User: The target is a DUF503 domain-containing protein from Chloroflexota: MIVSVCKLFLILPSRSLKDKRRIVRSLTEKAASRFRISVSEVDSNDVPAAAVIGMSSVSSESRHANSIIDRAIEFIQAERPDIEMMDVERETLTGF
The starting binder is a nanobody: EVQLVESGGGLVQAGGSLRLSCVASGITSPIKAVAWYRQPPGNERDWVATIGRTLGLFADSVKGRFTVSRDNAKNTLYLQMNSLEPEDTATYYCWDIIRKIWGQGTLVTVSS

Predicted complex (target, then binder):
Amino acid sequence: MIVSVCKLFLILPSRSLKDKRRIVRSLTEKAASRFRISVSEVDSNDVPAAAVIGMSSVSSESRHANSIIDRAIEFIQAERPDIEMMDVERETLTGF
Amino acid sequence: EVQLVESGGGLVQAGGSLRLSCVASGITSPIKAVAWYRQPPGNERDWVATIGRTLGLFADSVKGRFTVSRDNAKNTLYLQMNSLEPEDTATYYCWDIIRKIWGQGTLVTVSS
């Protein structure tokens, strides 16, 4: 069993926690629905302009699991080009 | 080990200006994103601003008076504070959002 995981560190054009939550929820729901993957805000914080989104994909093959995560990242960037993706942490877990 | 050091605080008259600096002392990687916070005497830390790659976001209380900038060659982020008011009196902290590291703080005192 292969699991591809990532964390996306985002700066959002939001000045309130309410705006941040609305943007993050929209992104996470759309990505999870489009790719049938687990997507959630992780490392919750009280910084209005900053969020961390975690994503995971399960497959029998590393190439496929990683490809789904790659497409999900591209989708997020296309959906909200006004967001800055400051860092991406990735790992492929193979020992399951 | 990465450490953050704020500087540029001091005593200033109302209407004056100060520029705060946030410098990383680590040699392995640059600061990617920072939030500025302030803690008024006897109060909790309040969010002031966030600096991304090109985005700068500000709390309503400082919007139009404060600006942010960065010098990547010096691994330094700046908070320019103009039209200072007595309610801006606080200890100002930088926060590395990704590494979750606080600076030690720099005191800003605005007298009337």
């Amino acid at each position: 069993m292969i699991v591809s995981v990532c964390k996306l560190f985002l700066i959002l054009p939001s000045r309130s926690l309410k705006d941040k939550r609305r943007i993050v929820r929209s992104l996470t729901e759309k990505a999870a629905s489009r790719f049938r993957i687990s997507v959630s805000e992780v490392d919750s914080n009280d910084v209005p302009a900053a969020a961390v989104i975690g994503m995971s994909s399960v497959s029998s093959e590393s190439r496929h699991a990683n490809s789904i995560i790659d497409r999900a990242i591209e989708f997020i960037q296309a959906e909200r080009p006004d967001i800055e993706m400051m860092d991406v942490e990735r790992e492929t877990l193979t020992g399951f | 080990e990465v450490q953050l050091v704020e500087s540029g605080g001091g005593l200033v008259q109302a209407g004056g200006s100060l520029r705060l600096s946030c410098v990383a002392s680590g040699i392995t990687s640059p600061i990617k994103a920072v939030a500025w916070y302030r803690q008024p005497p006897g109060n909790e830390r309040d969010w002031v601003a966030t600096i991304g790659r090109t985005l700068g976001l500000f709390a309503d209380s400082v919007k139009g008076r404060f600006t942010v900038s960065r010098d990547n060659a010096k691994n330094t982020l700046y908070l320019q504070m103009n039209s200072l008011e007595p309610e801006d009196t606080a200890t100002y902290y930088c926060w590395d959002i990704i590494r979750k590291i606080w600076g030690q703080g720099t005191l800003v005192t605005v007298s009337s």
Where do they meet?

Expert: The site spans target strands carrying Phe9, Ile11, Ala50 and Glu84 to Asp87, and loops carrying Pro13, Arg15 and Asp43 to Ala49. The nanobody's CDR2 lies along Ile11 and Glu84, with CDR1, CDR3 and framework residues around it. Numbering is sequential along each chain. All structures here are computed, and every verdict on binding comes from a predicted interface score rather than a measurement.

User: What does K32V+F58Y+K100H do?

Expert: It scores below the starting design, which remains the current lead. Binder Lys32 in CDR1 forms a salt bridge with target Asp87, whereas valine only rests against Met86. In CDR3, His100 turns a salt bridge with target Asp43 into a hydrogen bond, and Tyr58, like phenylalanine, just grazes target Arg15. Giving up charge pairing is the likely cost.

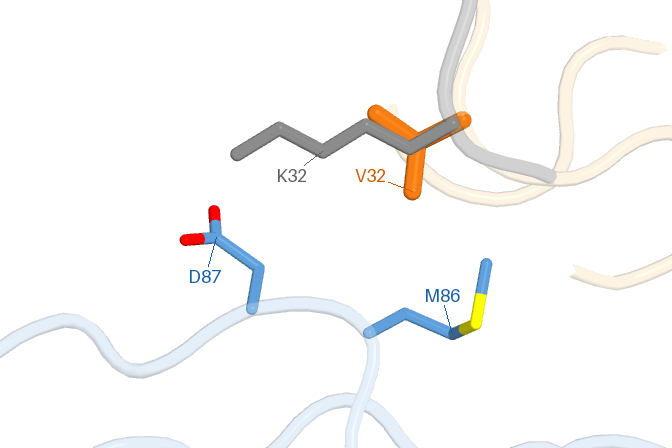
K32V is shown near target Met86 and Asp87, with the old side chain gray, the new one orange and target residues blue. Each close-up shows one of several predicted models, with close polar atoms joined by dashes; the text follows the consensus of the predictions, so the two can differ.

User: And T54P+L55D+L57F, in CDR2?

Expert: This is computed to be unfavorable. Binder Thr54 and Leu55 both hydrogen-bond to target Glu84, and the leucine also covers Ile11. Neither replacement holds a steady contact: proline has no backbone NH to donate, and aspartate is a poor neighbor for a glutamate. Phe57 spreads over target Ile11 and Leu12, apparently without compensating.

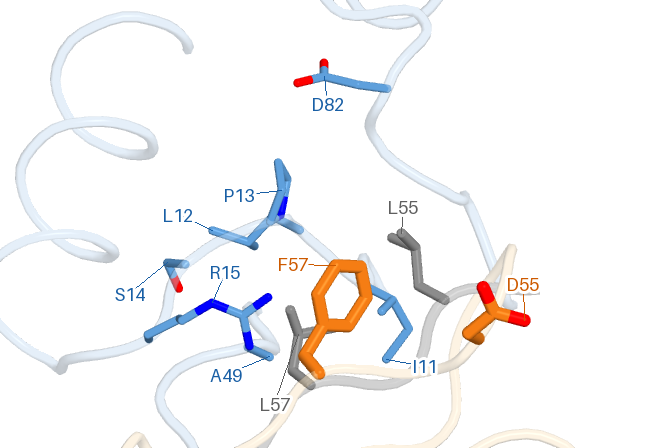
L57F and L55D are shown with target Ile11, Leu12, Pro13 and Ala49.

User: What about G52V+I97V?

Expert: A large loss is predicted, and the binder has no reliable placement. In the current lead, Gly52 sits just off target Ile11, Glu84 and Met86, while Ile97 meets target Ala50. Valine may crowd the space at 52, though the two substitutions cannot be separated.

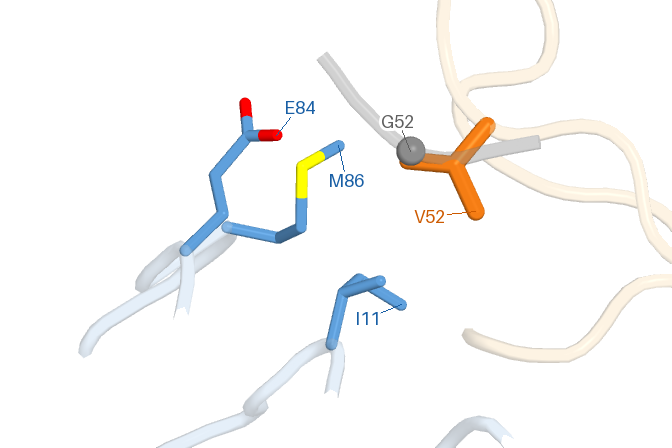
G52V is shown with target Ile11, Glu84 and Met86.

User: How does K32L+R53W+L55F fare?

Expert: It is expected to reduce affinity. Binder Leu32 touches target Met86 and Asp87 but cannot form the salt bridge. Trp53 preserves arginine's contacts with target Glu84 and Met86, while Phe55 loses leucine's backbone hydrogen bond to Glu84. Nonpolar bulk seems a poor exchange for those polar links.

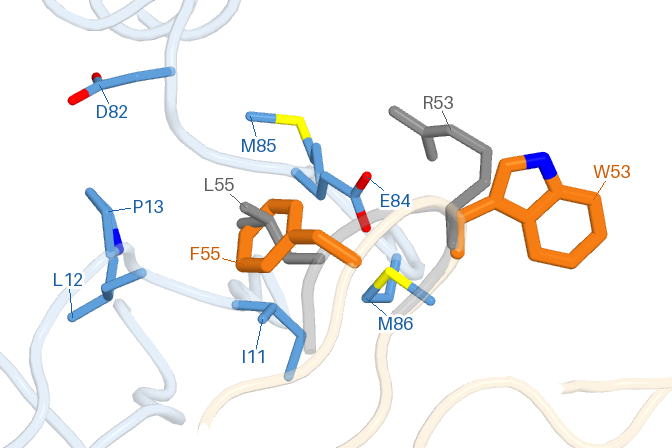
L55F and R53W are shown with target Ile11, Glu84 and Met86.

User: What happens with S29D+L57V?

Expert: This design scores above the current lead and replaces it. Binder position 29 has no steady contact before or after. Val57 keeps target Ala49 and shifts from Pro13 to Arg15, while binder Leu55 gains target Leu12 and Pro13. The smaller residue may let its neighbor settle in. The predicted gain comes despite Lys100 losing its salt bridge to target Asp43.

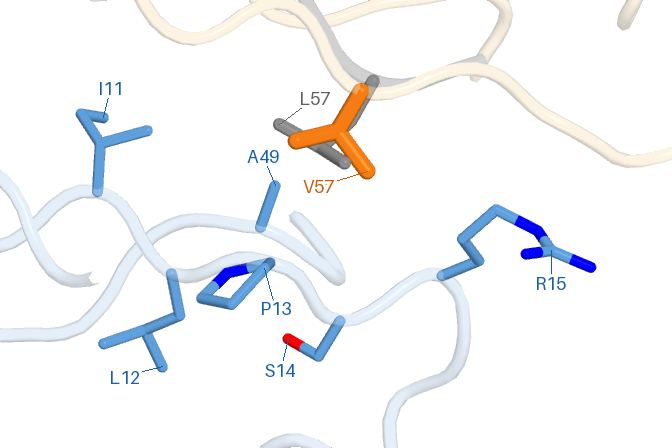
L57V is shown with target Pro13, Arg15 and Ala49.

User: With those carried forward, what does G52S+R53F+L55F give?

Expert: It is predicted to destabilize the complex substantially. Binder Ser52 adds a hydrogen bond to target Glu84 and presses against Ile11 and Met86, but positions 53, 54 and 55 all lose their backbone bonds to Glu84. One new side-chain bond seems unable to replace that backbone grip.

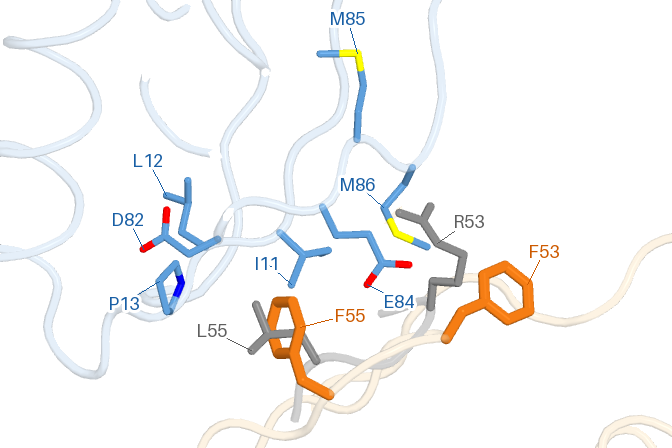
L55F and R53F are shown with target Ile11, Glu84 and Met86.

User: And T50V+G52L+W95L?

Expert: It scores far below the current lead, with no trustworthy binding arrangement. In the lead, binder Thr50 lies against target Ile11 and Ala49, and Trp95 against Val47. Any of the substitutions could matter, but a side chain at 52 is again a suspect.

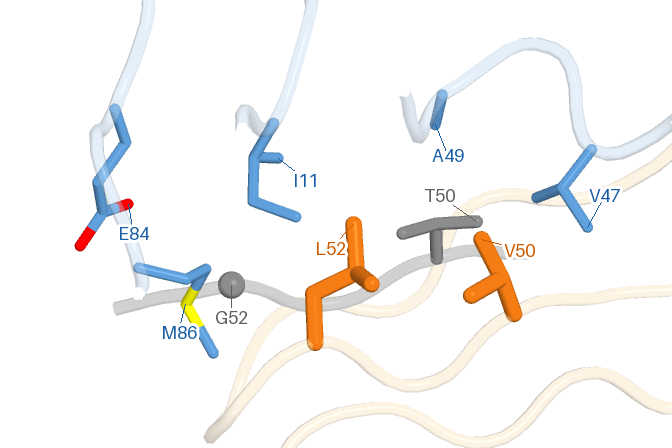
T50V and G52L are shown with target Ile11, Val47, Ala49 and Glu84.

User: What about G52V+W95Y+K100H?

Expert: This is computed to be strongly unfavorable, and the docking is too uncertain to read new contacts. Tyr95 keeps an aromatic ring, and binder Lys100 now only brushes target Asp43, so suspicion falls mainly on replacing Gly52.

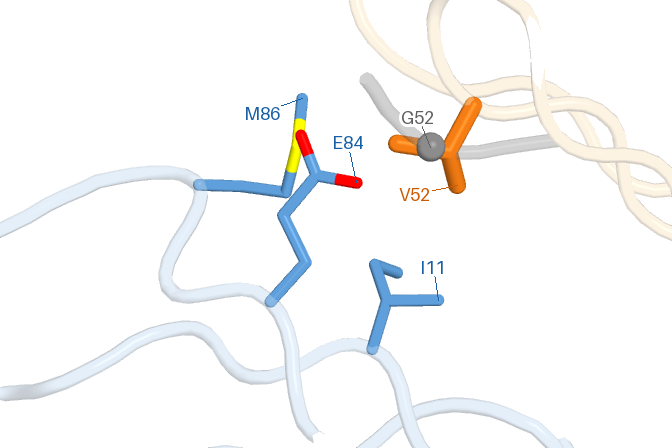
G52V is shown beside target Ile11, Glu84 and Met86.

User: How does T50V+F58Y+I97L compare?

Expert: It is expected to enhance affinity and becomes the current lead. Binder Val50 keeps target Ile11 and Ala49, swapping a hydroxyl for a methyl that should suit these nonpolar partners. Tyr58 gains a backbone hydrogen bond to target Arg15, and Leu97 stays against target Ala50. Elsewhere, binder Tyr37 bonds to target Asp46, and binder Ile98 reaches target Asp87. No single substitution can take the credit, and both T50V and F58Y also appear in earlier designs with predicted losses.

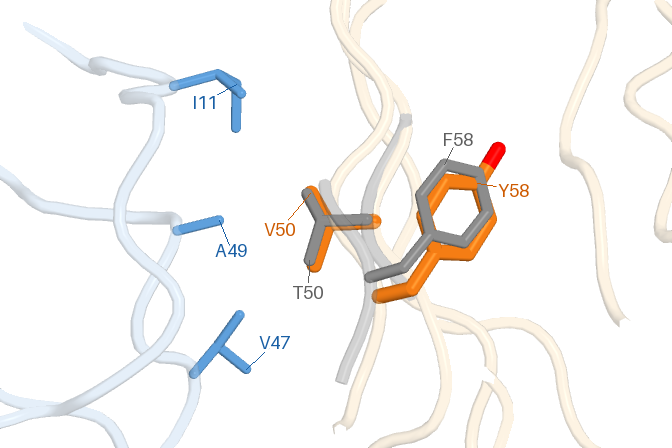
T50V and F58Y are shown with target Ile11, Val47 and Ala49.

User: On that background, what does K32T+V57W+A59V do?

Expert: The result is a predicted loss. Binder Thr32 lets go of target Met86 and the Asp87 salt bridge, and Val59 loses alanine's faint touch on Arg15. Trp57 extends over target Ile11, Leu12 and Pro13, but binder Leu55 loses Pro13, suggesting that a large ring competes with its neighbor for that surface.

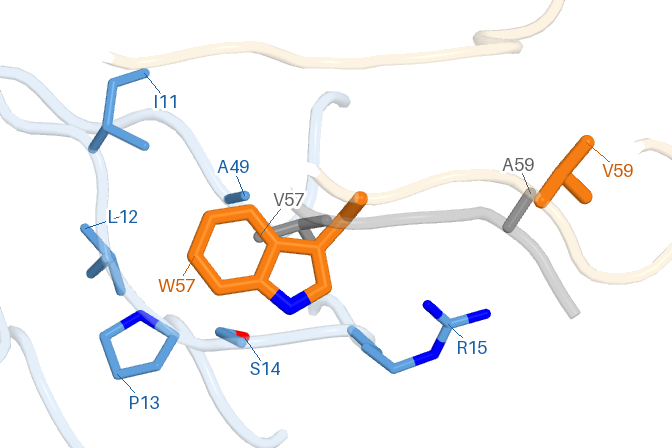
V57W and A59V are shown with target Ile11, Pro13, Arg15 and Ala49.

User: And G52R+R53S+T54S?

Expert: Affinity is expected to drop sharply. Binder Arg52 lies across target Ile11 and Pro13. Ser53 bonds to Glu84 but gives up arginine's contacts with Met85 and Met86, and Ser54 disengages. Binder Lys32 also loses its salt bridge and Ala33 leaves target Ile11, which suggests a shift beyond CDR2 itself.

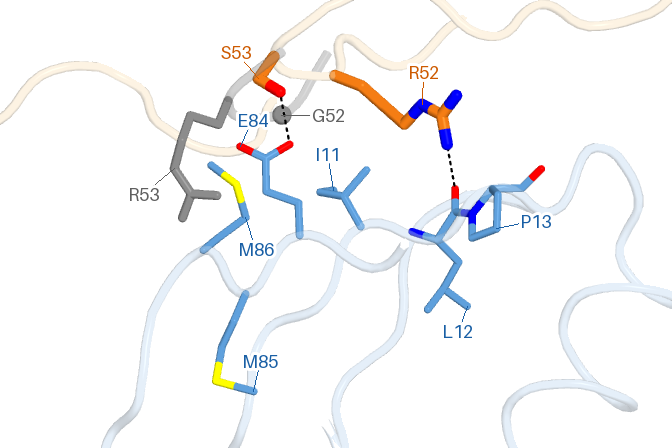
G52R and R53S are shown with target Ile11, Pro13, Glu84 and Met86.

User: What about V57Q+I98T?

Expert: It scores well below the current lead. Binder Gln57 trades target Arg15 for Pro13, while Thr98 keeps Phe9 but loses Asp87. CDR1 also slips from target Ile11 and Met86. Both substitutions put polar groups against largely nonpolar surfaces, a plausible cost, although the contacts do not fully explain its size.

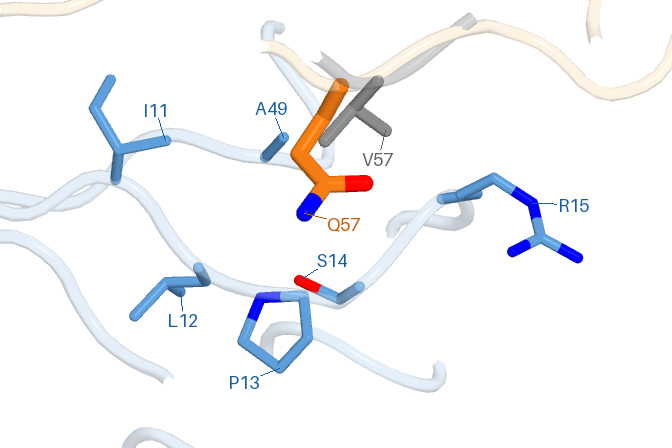
V57Q is shown with target Pro13, Arg15 and Ala49.

User: How does V50L+G52R+L97H fare?

Expert: A large predicted loss follows, and no dependable complex emerges. Leucine adds bulk by target Ile11 and Ala49, arginine takes the place of the binder's tiny Gly52, and histidine brings a polar ring to target Ala50. Crowding is a reasonable guess.

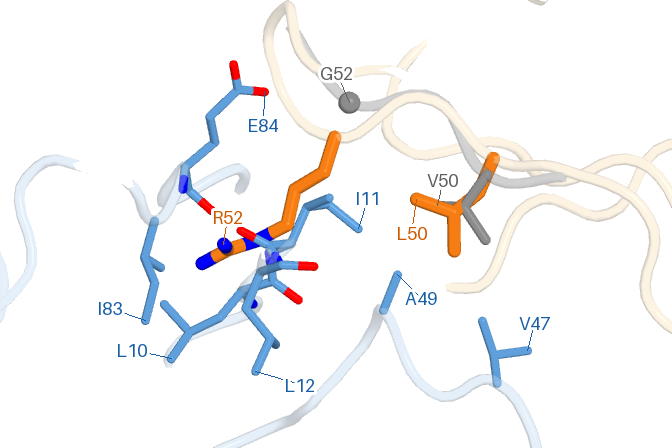
G52R and V50L are overlaid on the earlier design's pose, near target Ile11, Val47, Ala49 and Glu84.

User: And V50T+R53G+T54E?

Expert: This is predicted to destabilize the complex. Binder Thr50 touches the same residues as valine, but with a more polar side chain. Gly53 and Glu54 keep their backbone bonds to target Glu84, though threonine's side-chain bond goes. Removing Arg53 also sacrifices packing against target Met86 and a bond to the Met85 backbone, and binder Tyr37 loses target Asp46 and Val47.

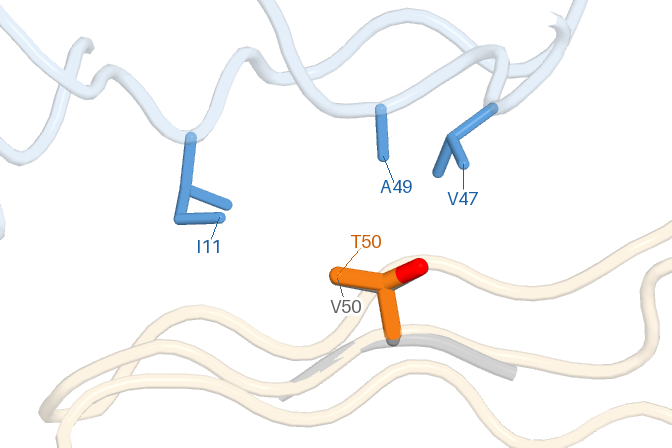
V50T is shown with target Ile11, Val47 and Ala49.

User: What does L55V+L97W+I98L give?

Expert: It is computed to be highly unfavorable. Binder Val55 only skims target Glu84, losing leucine's backbone bond and its cover of Ile11, Leu12 and Pro13. Trp97 spreads over target Phe9, Val47 and Ala50 to Val52, while Leu98 keeps only Phe9. Binder Ala33 leaves target Ile11 and Met86, so the wider CDR3 footprint may come at the expense of the central fit.

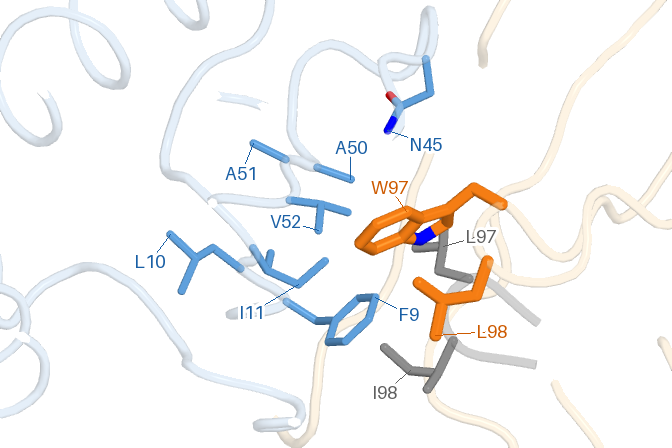
L97W and I98L are shown with target Phe9, Ala50, Ala51 and Val52.

User: What about T54E+G56R+W95F?

Expert: It is predicted to stabilize the complex and takes over as the current lead. Binder Glu54 retains the backbone bond to target Glu84 but not threonine's side-chain bond. Positions 56 and 95 have no steady target contact in either design. Binder Asp46 no longer sits close to target Asp46, which may ease repulsion, but the contacts offer no clear explanation.

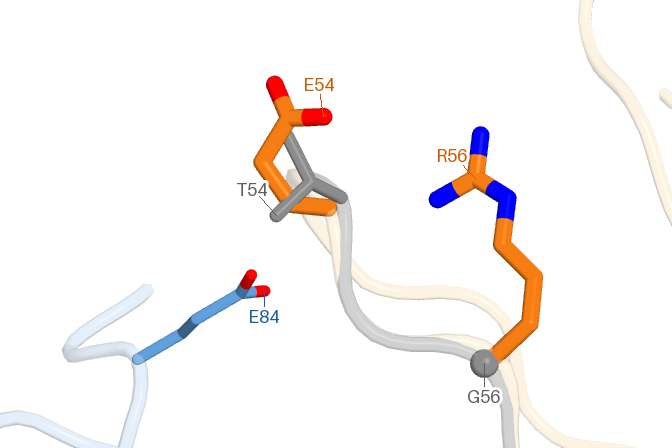
T54E and G56R are shown with target Glu84.

User: And G52Y+R53D?

Expert: It scores far below the current lead. Binder Tyr52 leans on target Ile11, Glu84 and Met86, but Asp53 loses all of arginine's contacts, perhaps repelled by Glu84. Binder Ala33 and Val50 both leave target Ile11, as though the ring wedges the surfaces apart.

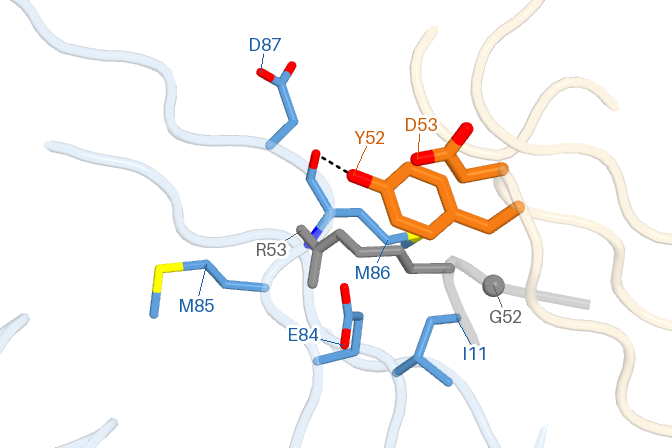
G52Y and R53D are shown with target Ile11, Glu84, Met85 and Met86.

User: Which design is best overall?

Expert: The best combines S29D+T50V+T54E+G56R+L57V+F58Y+W95F+I97L. It scores far above the start and has a confidently predicted interface, though real binding is unknown.
Its sequence is: EVQLVESGGGLVQAGGSLRLSCVASGITDPIKAVAWYRQPPGNERDWVAVIGRELRVYADSVKGRFTVSRDNAKNTLYLQMNSLEPEDTATYYCFDLIRKIWGQGTLVTVSS

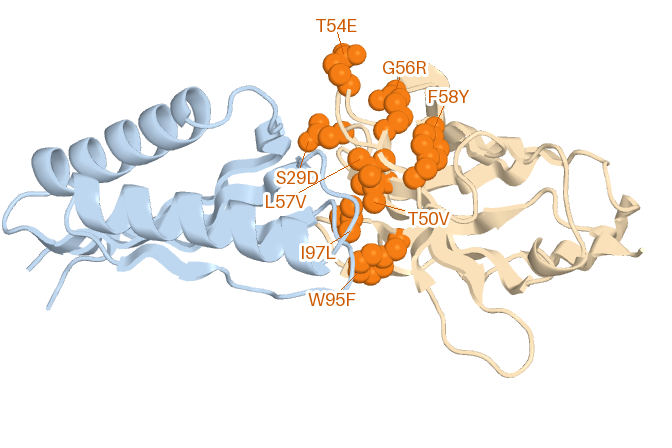
The final complex shows the target in pale blue, the binder in pale orange and side chains that differ from the start as orange spheres.

User: So what does this target want from a binder?

Expert: The predictions favor a close nonpolar fit around target Ile11, supplied by binder Ala33, Val50 and Leu55, alongside backbone hydrogen bonds from positions 53 to 55 to target Glu84. Arg53 adds reach to target Met85 and Met86, while position 54 can give up its side-chain bond in a design that keeps the backbone one.

Around that center, they favor compact aliphatic side chains: Val57 by target Ala49 and Arg15, Leu97 by Ala50 and Ile98 by Phe9. At the edges, binder Lys32 pairs with target Asp87, binder Asp60 pairs with target Arg15, and binder Tyr37 bonds to target Asp46.

Above all, the predictions favor keeping Gly52, since every design replacing it shows a large predicted loss, albeit always alongside other substitutions. They also argue against removing the charge at 32, replacing Arg53 or Leu55, putting polar residues at 57 or 98, and adding large rings at 57 or 97, where touching more of the target does not bring a better score.